# A minibinder against a DNA-binding protein from Microcystis

The target was a DNA-binding protein from Microcystis: MEGDSDRWAHLDIYEQKLTAKVREEYDQIMGNNQDILAIAAQYEISKIDIRRAKDYAFGSGVSRYQFFPEGLMVAAWRRLAGAQGNNLDRMFLNHEIYESDLVINRGFSQQQAHLLAQKQYPWSDSIQQTR

The starting binder was: SSRYDEFAEVLEEIVEDLKEELEKKGGKASPKERLIVKKFAEYYRRAKDIVERYKAGEITEEEADDELEKVADEAEEFVRKVINMKRVSIFYFL

The predicted pose of the binder on its target:
């Protein structure tokens, strides 16, 4: 498996130093083997969809689509995994399920898929309003 | 010991890492790079002072939350404007 610095090679040196804690949490999320089952049971969503979304958002998708580490995504995933997901956390999950399905299963570019997912599940806009 | 201590510790680690990078560059460090280290050292000192005042009972939890959120907001704004990072939630746990 690639090391943390290899997966995050798209970040410049300052971005890497300022995001170190968030990037550690991405590793902890990917090392958690119980969260997919917990989320599937709690929210009645297929394990296949949750596994795809998890790997897309926190795993191999990070380097493939050069995602920036986002602490609010970590917090949302942790609450979902602990059966404490709020309405915005469920929107986040649905956004990632939909976007990853479009990219991985249906051949959309990541940019196109994000626009569609943001229209349906506008998580980023919604968390800005709750700040 | 909880999230307040963690906030100050994250800032301390950032400052230590940034100072190491500055030291490697020596006199070749740009004014921008020196500013980054200076600003984060200031954020750390402010956070440390707030946490100490809270532990001493000089301010309430609500007051400490408000003051620490201000430090976090200022640090994230600085990062966004000066380092040109995208939206950043590095203090998500606060």
């Amino acid at each position: 498996m690639e090391g943390d610095s290899d997966r995050w090679a798209h970040l410049d040196i300052y971005e890497q130093k300022l995001t170190a804690k968030v990037r550690e949490e991405y590793d902890q999320i990917m090392g958690n083997n119980q969260d997919i089952l917990a989320i599937a049971a709690q929210y009645e969503i297929s394990k296949i969809d949750i596994r795809r979304a998890k790997d897309y958002a926190f795993g191999s998708g990070v380097s493939r689509y050069q995602f920036f580490p986002e602490g609010l995504m970590v917090a949302a995933w942790r609450r979902l995994a602990g059966a404490q997901g709020n309405n915005l956390d469920r929107m986040f999950l649905n956004h990632e399920i939909y976007e990853s399905d479009l990219v991985i299963n249906r051949g959309f570019s990541q940019q196109q898929a994000h626009l569609l997912a943001q229209k349906q599940y506008p998580w980023s806009d919604s968390i800005q309003q709750t700040r | 010991s909880s999230r307040y201590d963690e906030f100050a510790e994250v800032l301390e680690e950032i400052v230590e890492d940034l100072k190491e990078e500055l030291e490697k560059k020596g006199g070749k460090a740009s004014p921008k790079e020196r500013l980054i280290v200076k600003k984060f050292a200031e954020y750390y000192r402010r956070a440390k002072d707030i946490v100490e005042r809270y532990k001493a009972g000089e301010i309430t939890e609500e007051e400490a939350d408000d003051e620490l959120e201000k430090v976090a907001d200022e640090a994230e704004e600085f990062v966004r404007k000066v380092i040109n990072m995208k939206r950043v939630s590095i203090f998500y746990f606060l």

All structures and outcomes here were computed, not measured in an assay.

## The binder's C-terminal loop and first two helices

The first mutant carried E33V+Y92H+F93D. Binder E33 had hydrogen-bonded to target Y14, Y92 had rested against target V22, G71 and V74 while hydrogen-bonding to E25, and F93 had touched target K21. Predicted binding suffered badly, and no reliable pose emerged to separate the three effects. The starting sequence remained the working design, the basis for each mutant until a better one replaced it.

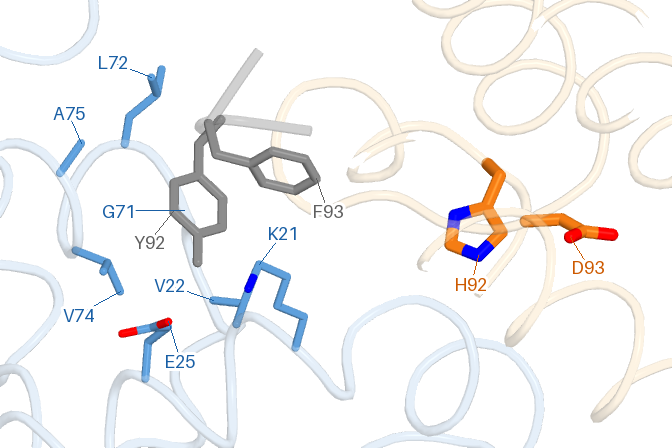
Y92H+F93D is overlaid on the earlier pose near target K21, V22 and E25, with old side chains gray, new ones orange and target residues blue. The close-ups each come from a single predicted structure, whose polar contacts are dashed; some don't hold up in repeat predictions, and the text doesn't count them.

Y92K changed only that loop tyrosine. With lysine there, predicted affinity fell. The binder could not be placed confidently, but a flexible, charged chain probably substituted poorly for a ring beside the target's valines.

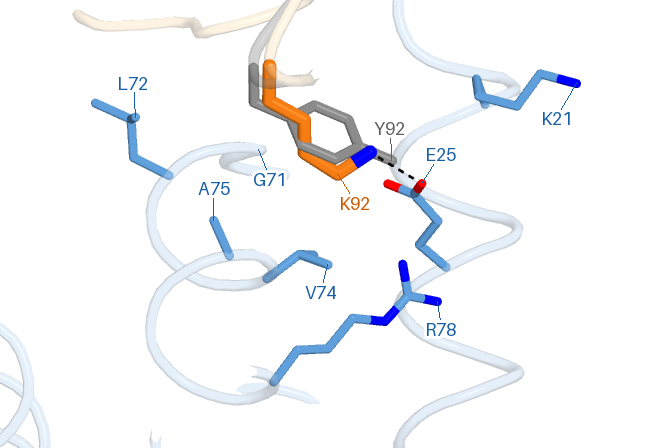
Y92K is shown with target E25, G71 and V74.

E6D+E21Q+E33D altered three binder glutamates: E6 and E21 had formed salt bridges with target K21 and K17, respectively, and E33 had met Y14. The computed outcome was a loss, with no dependable pose. Shortening one acid and neutralizing another may have weakened the pairing with the target's lysines.

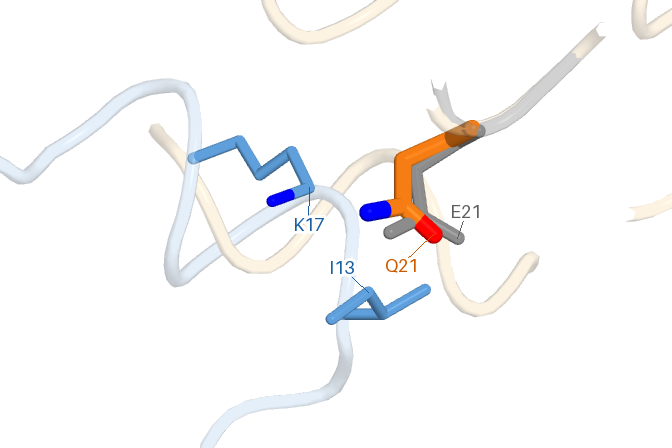
E21Q is overlaid on the earlier pose beside target I13 and K17.

D17Q+L18I+S89V replaced residues that had touched, in order, target K17, Y14 and the G71/L72 pair. Modelled binding suffered severely, and the pose was uncertain. A branched valine might have crowded G71, although either helix change could also have been responsible.

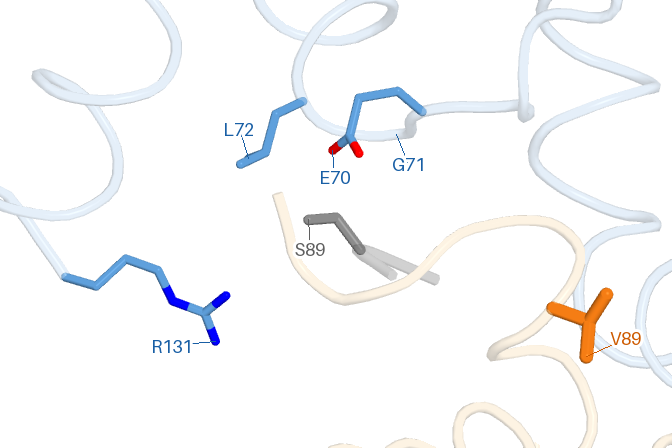
S89V is overlaid on the earlier pose near target E70, G71 and L72.

M85R replaced a loop methionine lying against target E15, L18 and F68. Predicted affinity rose sharply. Arginine kept the F68 contact and formed a salt bridge with E15, probably succeeding because its long stem could pack while its tip paired with the acid. This mutant became the working design.

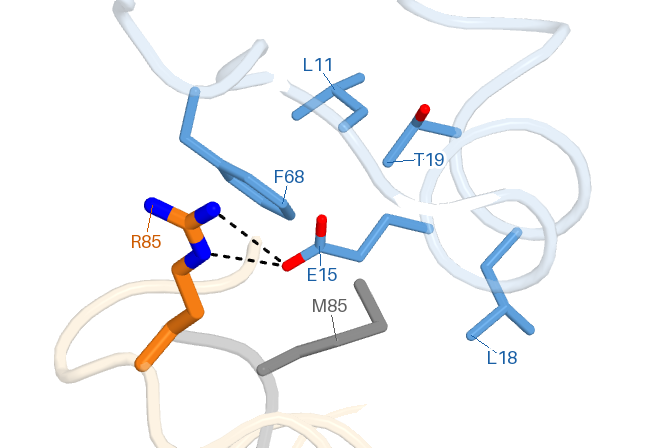
M85R is shown with target E15, L18 and F68.

## Around target Y14 and G71

Next came L18I+E21W+S89F. Binder L18 had touched target Y14, E21 had lain along I13, Y14 and K17, and S89 now hydrogen-bonded to the backbone of target G71 and L72. Against the working design, the prediction was a large loss, without a trustworthy pose. Phenylalanine lacks serine's hydroxyl and needs far more room, which was one possible cause.

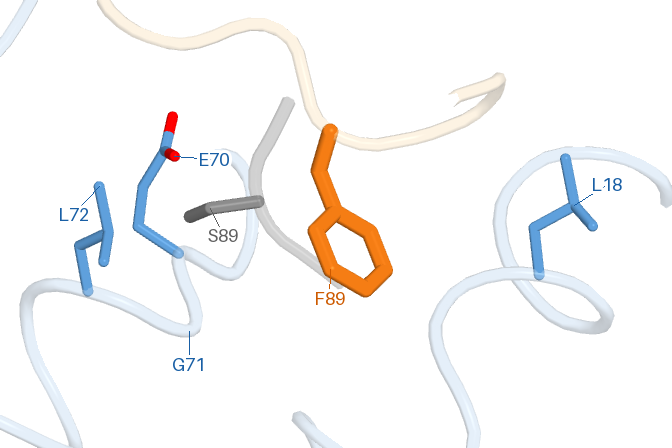
S89F is shown with target E70, G71 and L72.

E33V alone replaced the helix 2 glutamate, which still touched target Y14 but no longer hydrogen-bonded to it. Predicted binding suffered. Valine also touched Y14, so the contacts did not explain the result; a polar side chain may simply have suited this spot better.

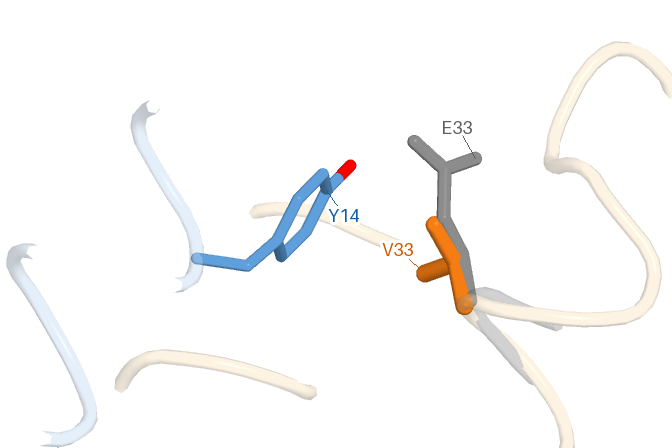
E33V is shown beside target Y14.

L22Y+R87E+F93A changed two residues that had only grazed target Y14 and K21, along with binder R87, which had paired with target E70 and touched S124. Expected affinity fell steeply. No pose was convincing, but putting an acid opposite E70 plausibly contributed by turning attraction into repulsion.

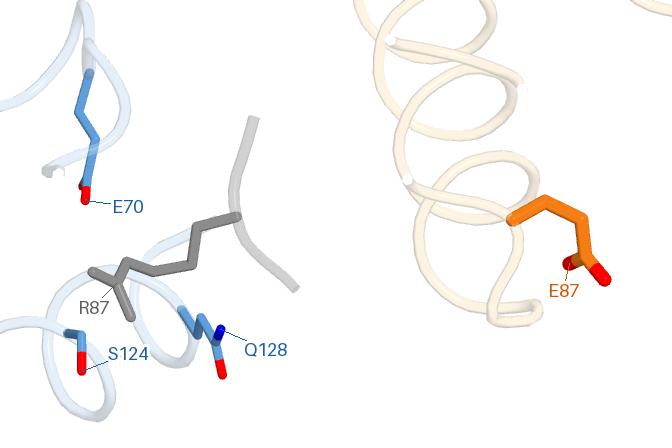
R87E is overlaid on the earlier pose near target E70, S124 and Q128.

E33D shortened the acid against target Y14 by one carbon. The computed outcome was a wash. Aspartate touched Y14 and hydrogen-bonded to it, and binder K25 gained a hydrogen bond to it too. Either acid apparently served, and the extra bonds brought no clear benefit. The working design kept E33.

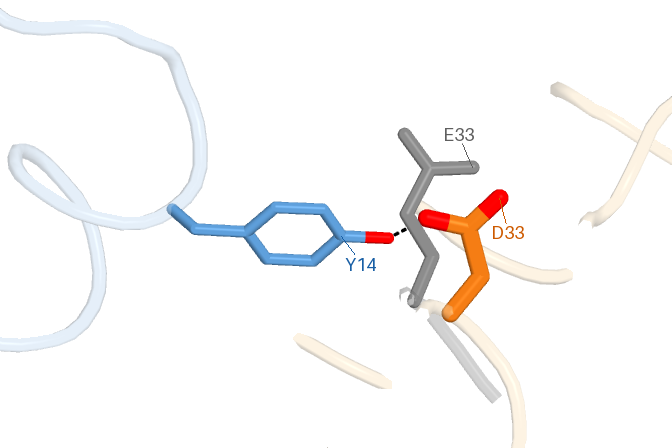
E33D is shown beside target Y14.

D17Q+E21W+S89Q replaced two binder acids lying against target K17, plus the serine bonded to the G71/L72 backbone. Predicted binding suffered greatly, leaving the binder's placement unresolved. Lost negative charge near the lysine, or an overlong side chain at binder position 89, could have been to blame.

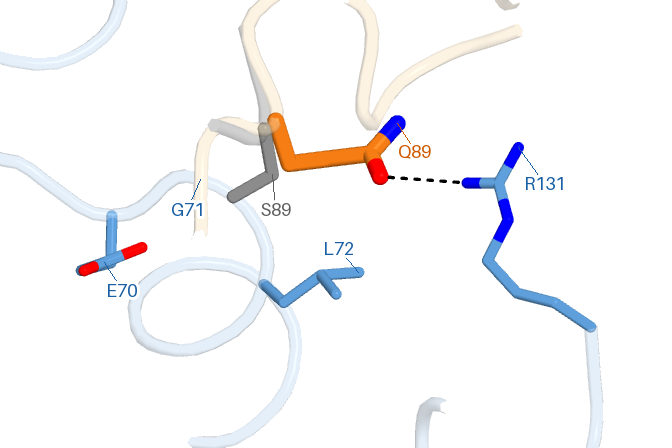
S89Q is shown with target E70, G71 and L72.

## Along the target helix from Y14 to E25

In Y4F+V10E+I14L, binder Y4 had made no steady contact, V10 had touched target K21, and I14 had touched target L18. With these changes, modelled affinity dropped sharply. The new residues kept the same partners, but the salt bridge from binder E6 to target K21 disappeared. Altered packing along helix 1 was a possible cause, though no single change could be blamed.

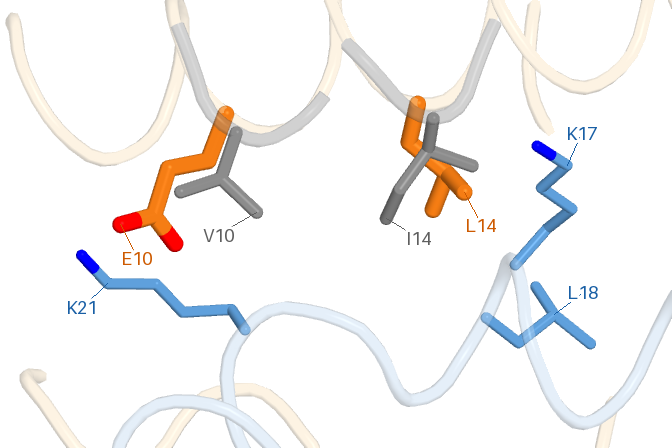
V10E+I14L is shown with target K17, L18 and K21.

K25E+E33L+I90N changed binder K25, which had brushed target Y14, E33, which had rested on it, and I90, which had met target L18. The predicted result was a heavy loss, with no credible pose. Polar asparagine may have matched the leucine poorly, and position 33 again lost its acid.

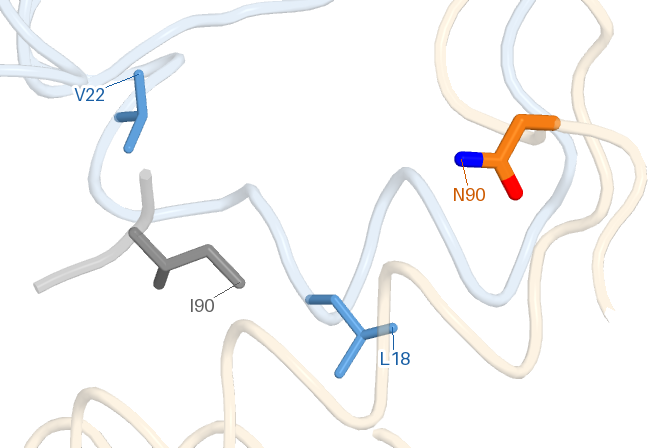
I90N is overlaid on the earlier pose near target L18 and V22.

Y92M removed the ring that had contacted target V22, G71 and V74 and hydrogen-bonded to E25. Computed binding suffered. Methionine reached all of these, and K21 too, but made no hydrogen bond. Together with Y92K, this suggested that the site preferred tyrosine's rigid ring and hydroxyl to a flexible chain.

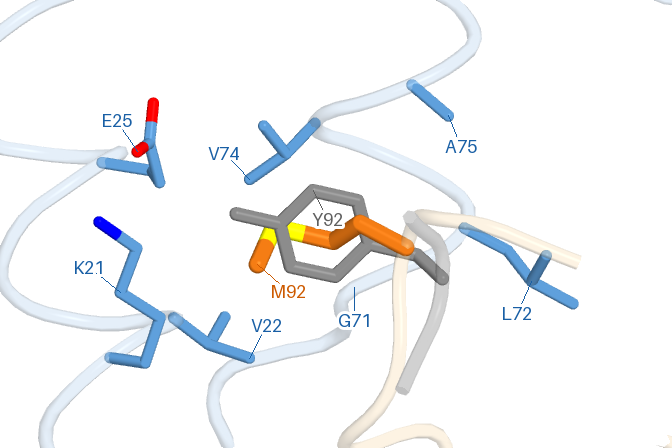
Y92M is shown with target V22, E25, G71 and V74.

E69H+A72K+I83F lay on binder helix 3, where E69 and A72 had lacked steady target contacts and I83 had touched target E15. Predicted affinity rose. F83 spread across target D12, Y14, E15 and L18, while H69 made no steady contact and K72 approached the like-charged target R131. The ring's broader packing was the likeliest reason, although it was never tested alone. All three changes entered the working design.

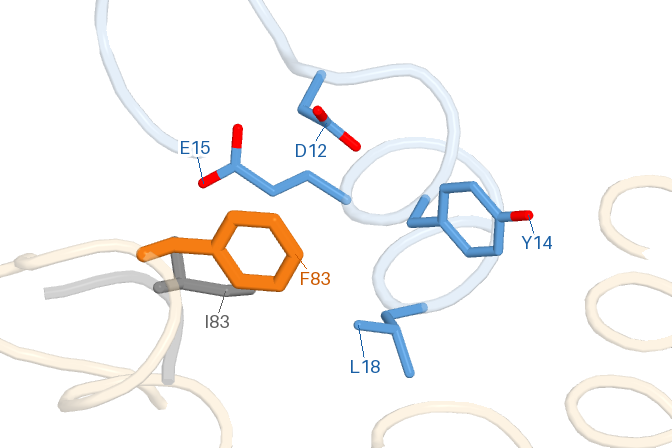
I83F is shown with target D12, Y14, E15 and L18.

L18K replaced the binder leucine that now lay against both Y14 and the target's own L18. Compared with the new working design, the modelled outcome was a large loss. Lysine kept only the Y14 contact, and binder E21 lost its packing against target I13 and Y14. Burying a charge in this hydrophobic cluster was probably costly.

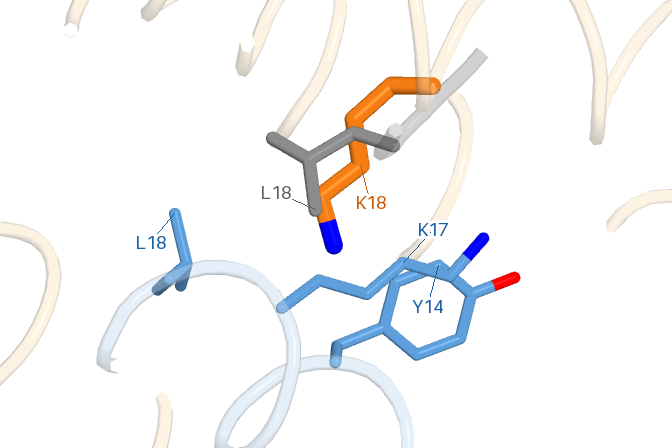
Binder L18K is shown with target Y14, K17 and L18.

I36R+I90M+F93W changed residues that had touched target Y14, L18 and K21, respectively. Predicted binding suffered. Each replacement kept its partner, and R36 added a salt bridge to target D12, but backbone hydrogen bonds from binder L22 to target Y14 and from binder S89 to target G71 were lost. The longer or bulkier side chains may have disturbed the fit.

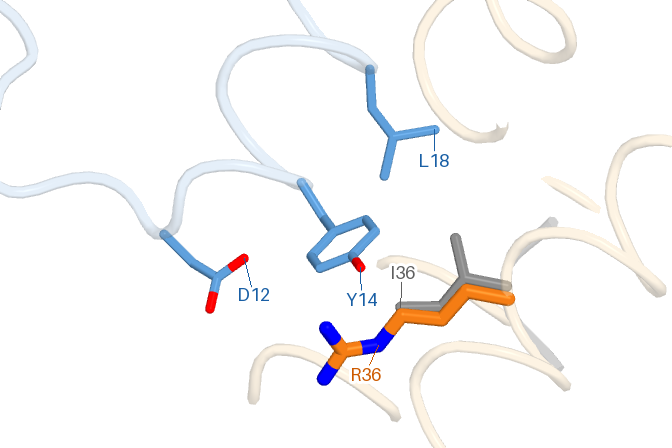
I36R is shown with target D12, Y14 and L18.

I90R exchanged the loop isoleucine against target L18 for arginine. Expected affinity fell. The pose shifted, with R90 meeting target E70, G71 and L72 close to the positive R131, while binder E6 lost its salt bridge. The hydrophobic site probably could not accommodate the charge.

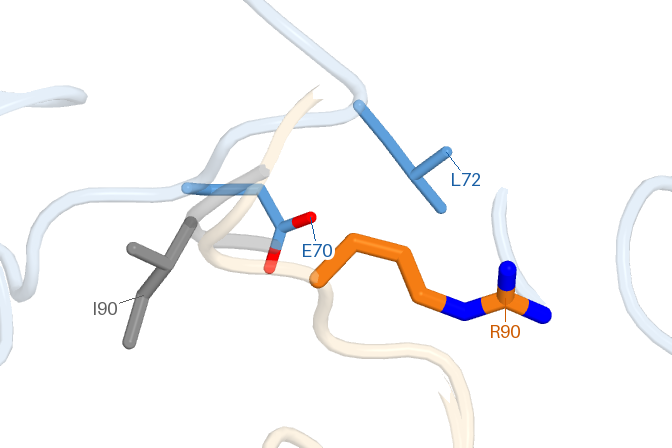
I90R is shown near target E70 and L72, with the old binder overlaid on the new pose.

## The whole interface

The best design carried M85R+E69H+A72K+I83F and was predicted to bind far better than the start: SSRYDEFAEVLEEIVEDLKEELEKKGGKASPKERLIVKKFAEYYRRAKDIVERYKAGEITEEEADDELHKVKDEAEEFVRKVFNRKRVSIFYFL

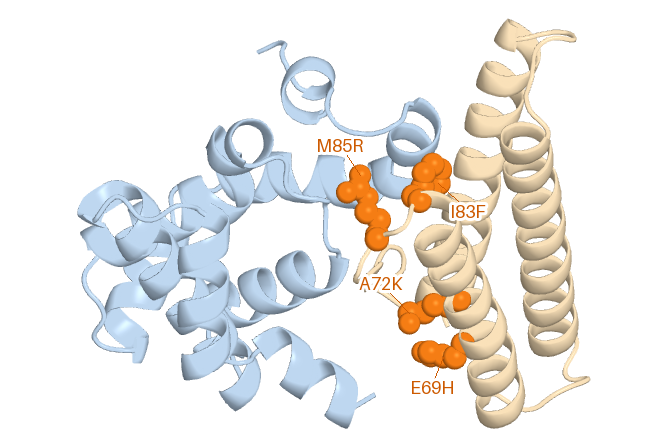
The final complex is shown with the target pale blue, the binder pale orange and the side chains of M85R+E69H+A72K+I83F as orange spheres.

The predictions favored a hydrophobic center over target Y14 and L18, supplied by binder L18, I90 and probably F83. Around it they favored complementary charges, most clearly binder R85 against target E15. Binder E6, E21 and R87 also paired with target K21, K17 and E70, though they were changed only in combinations. Binder position 92 preferred tyrosine, position 33 accepted either acid, and position 89 appeared to need a small hydrogen-bonding residue such as serine.

The predictions argued against positive charge at binder positions 18 and 90, flexible chains at 92, valine at 33 and, less certainly, bulk at 89 or an acid at 87.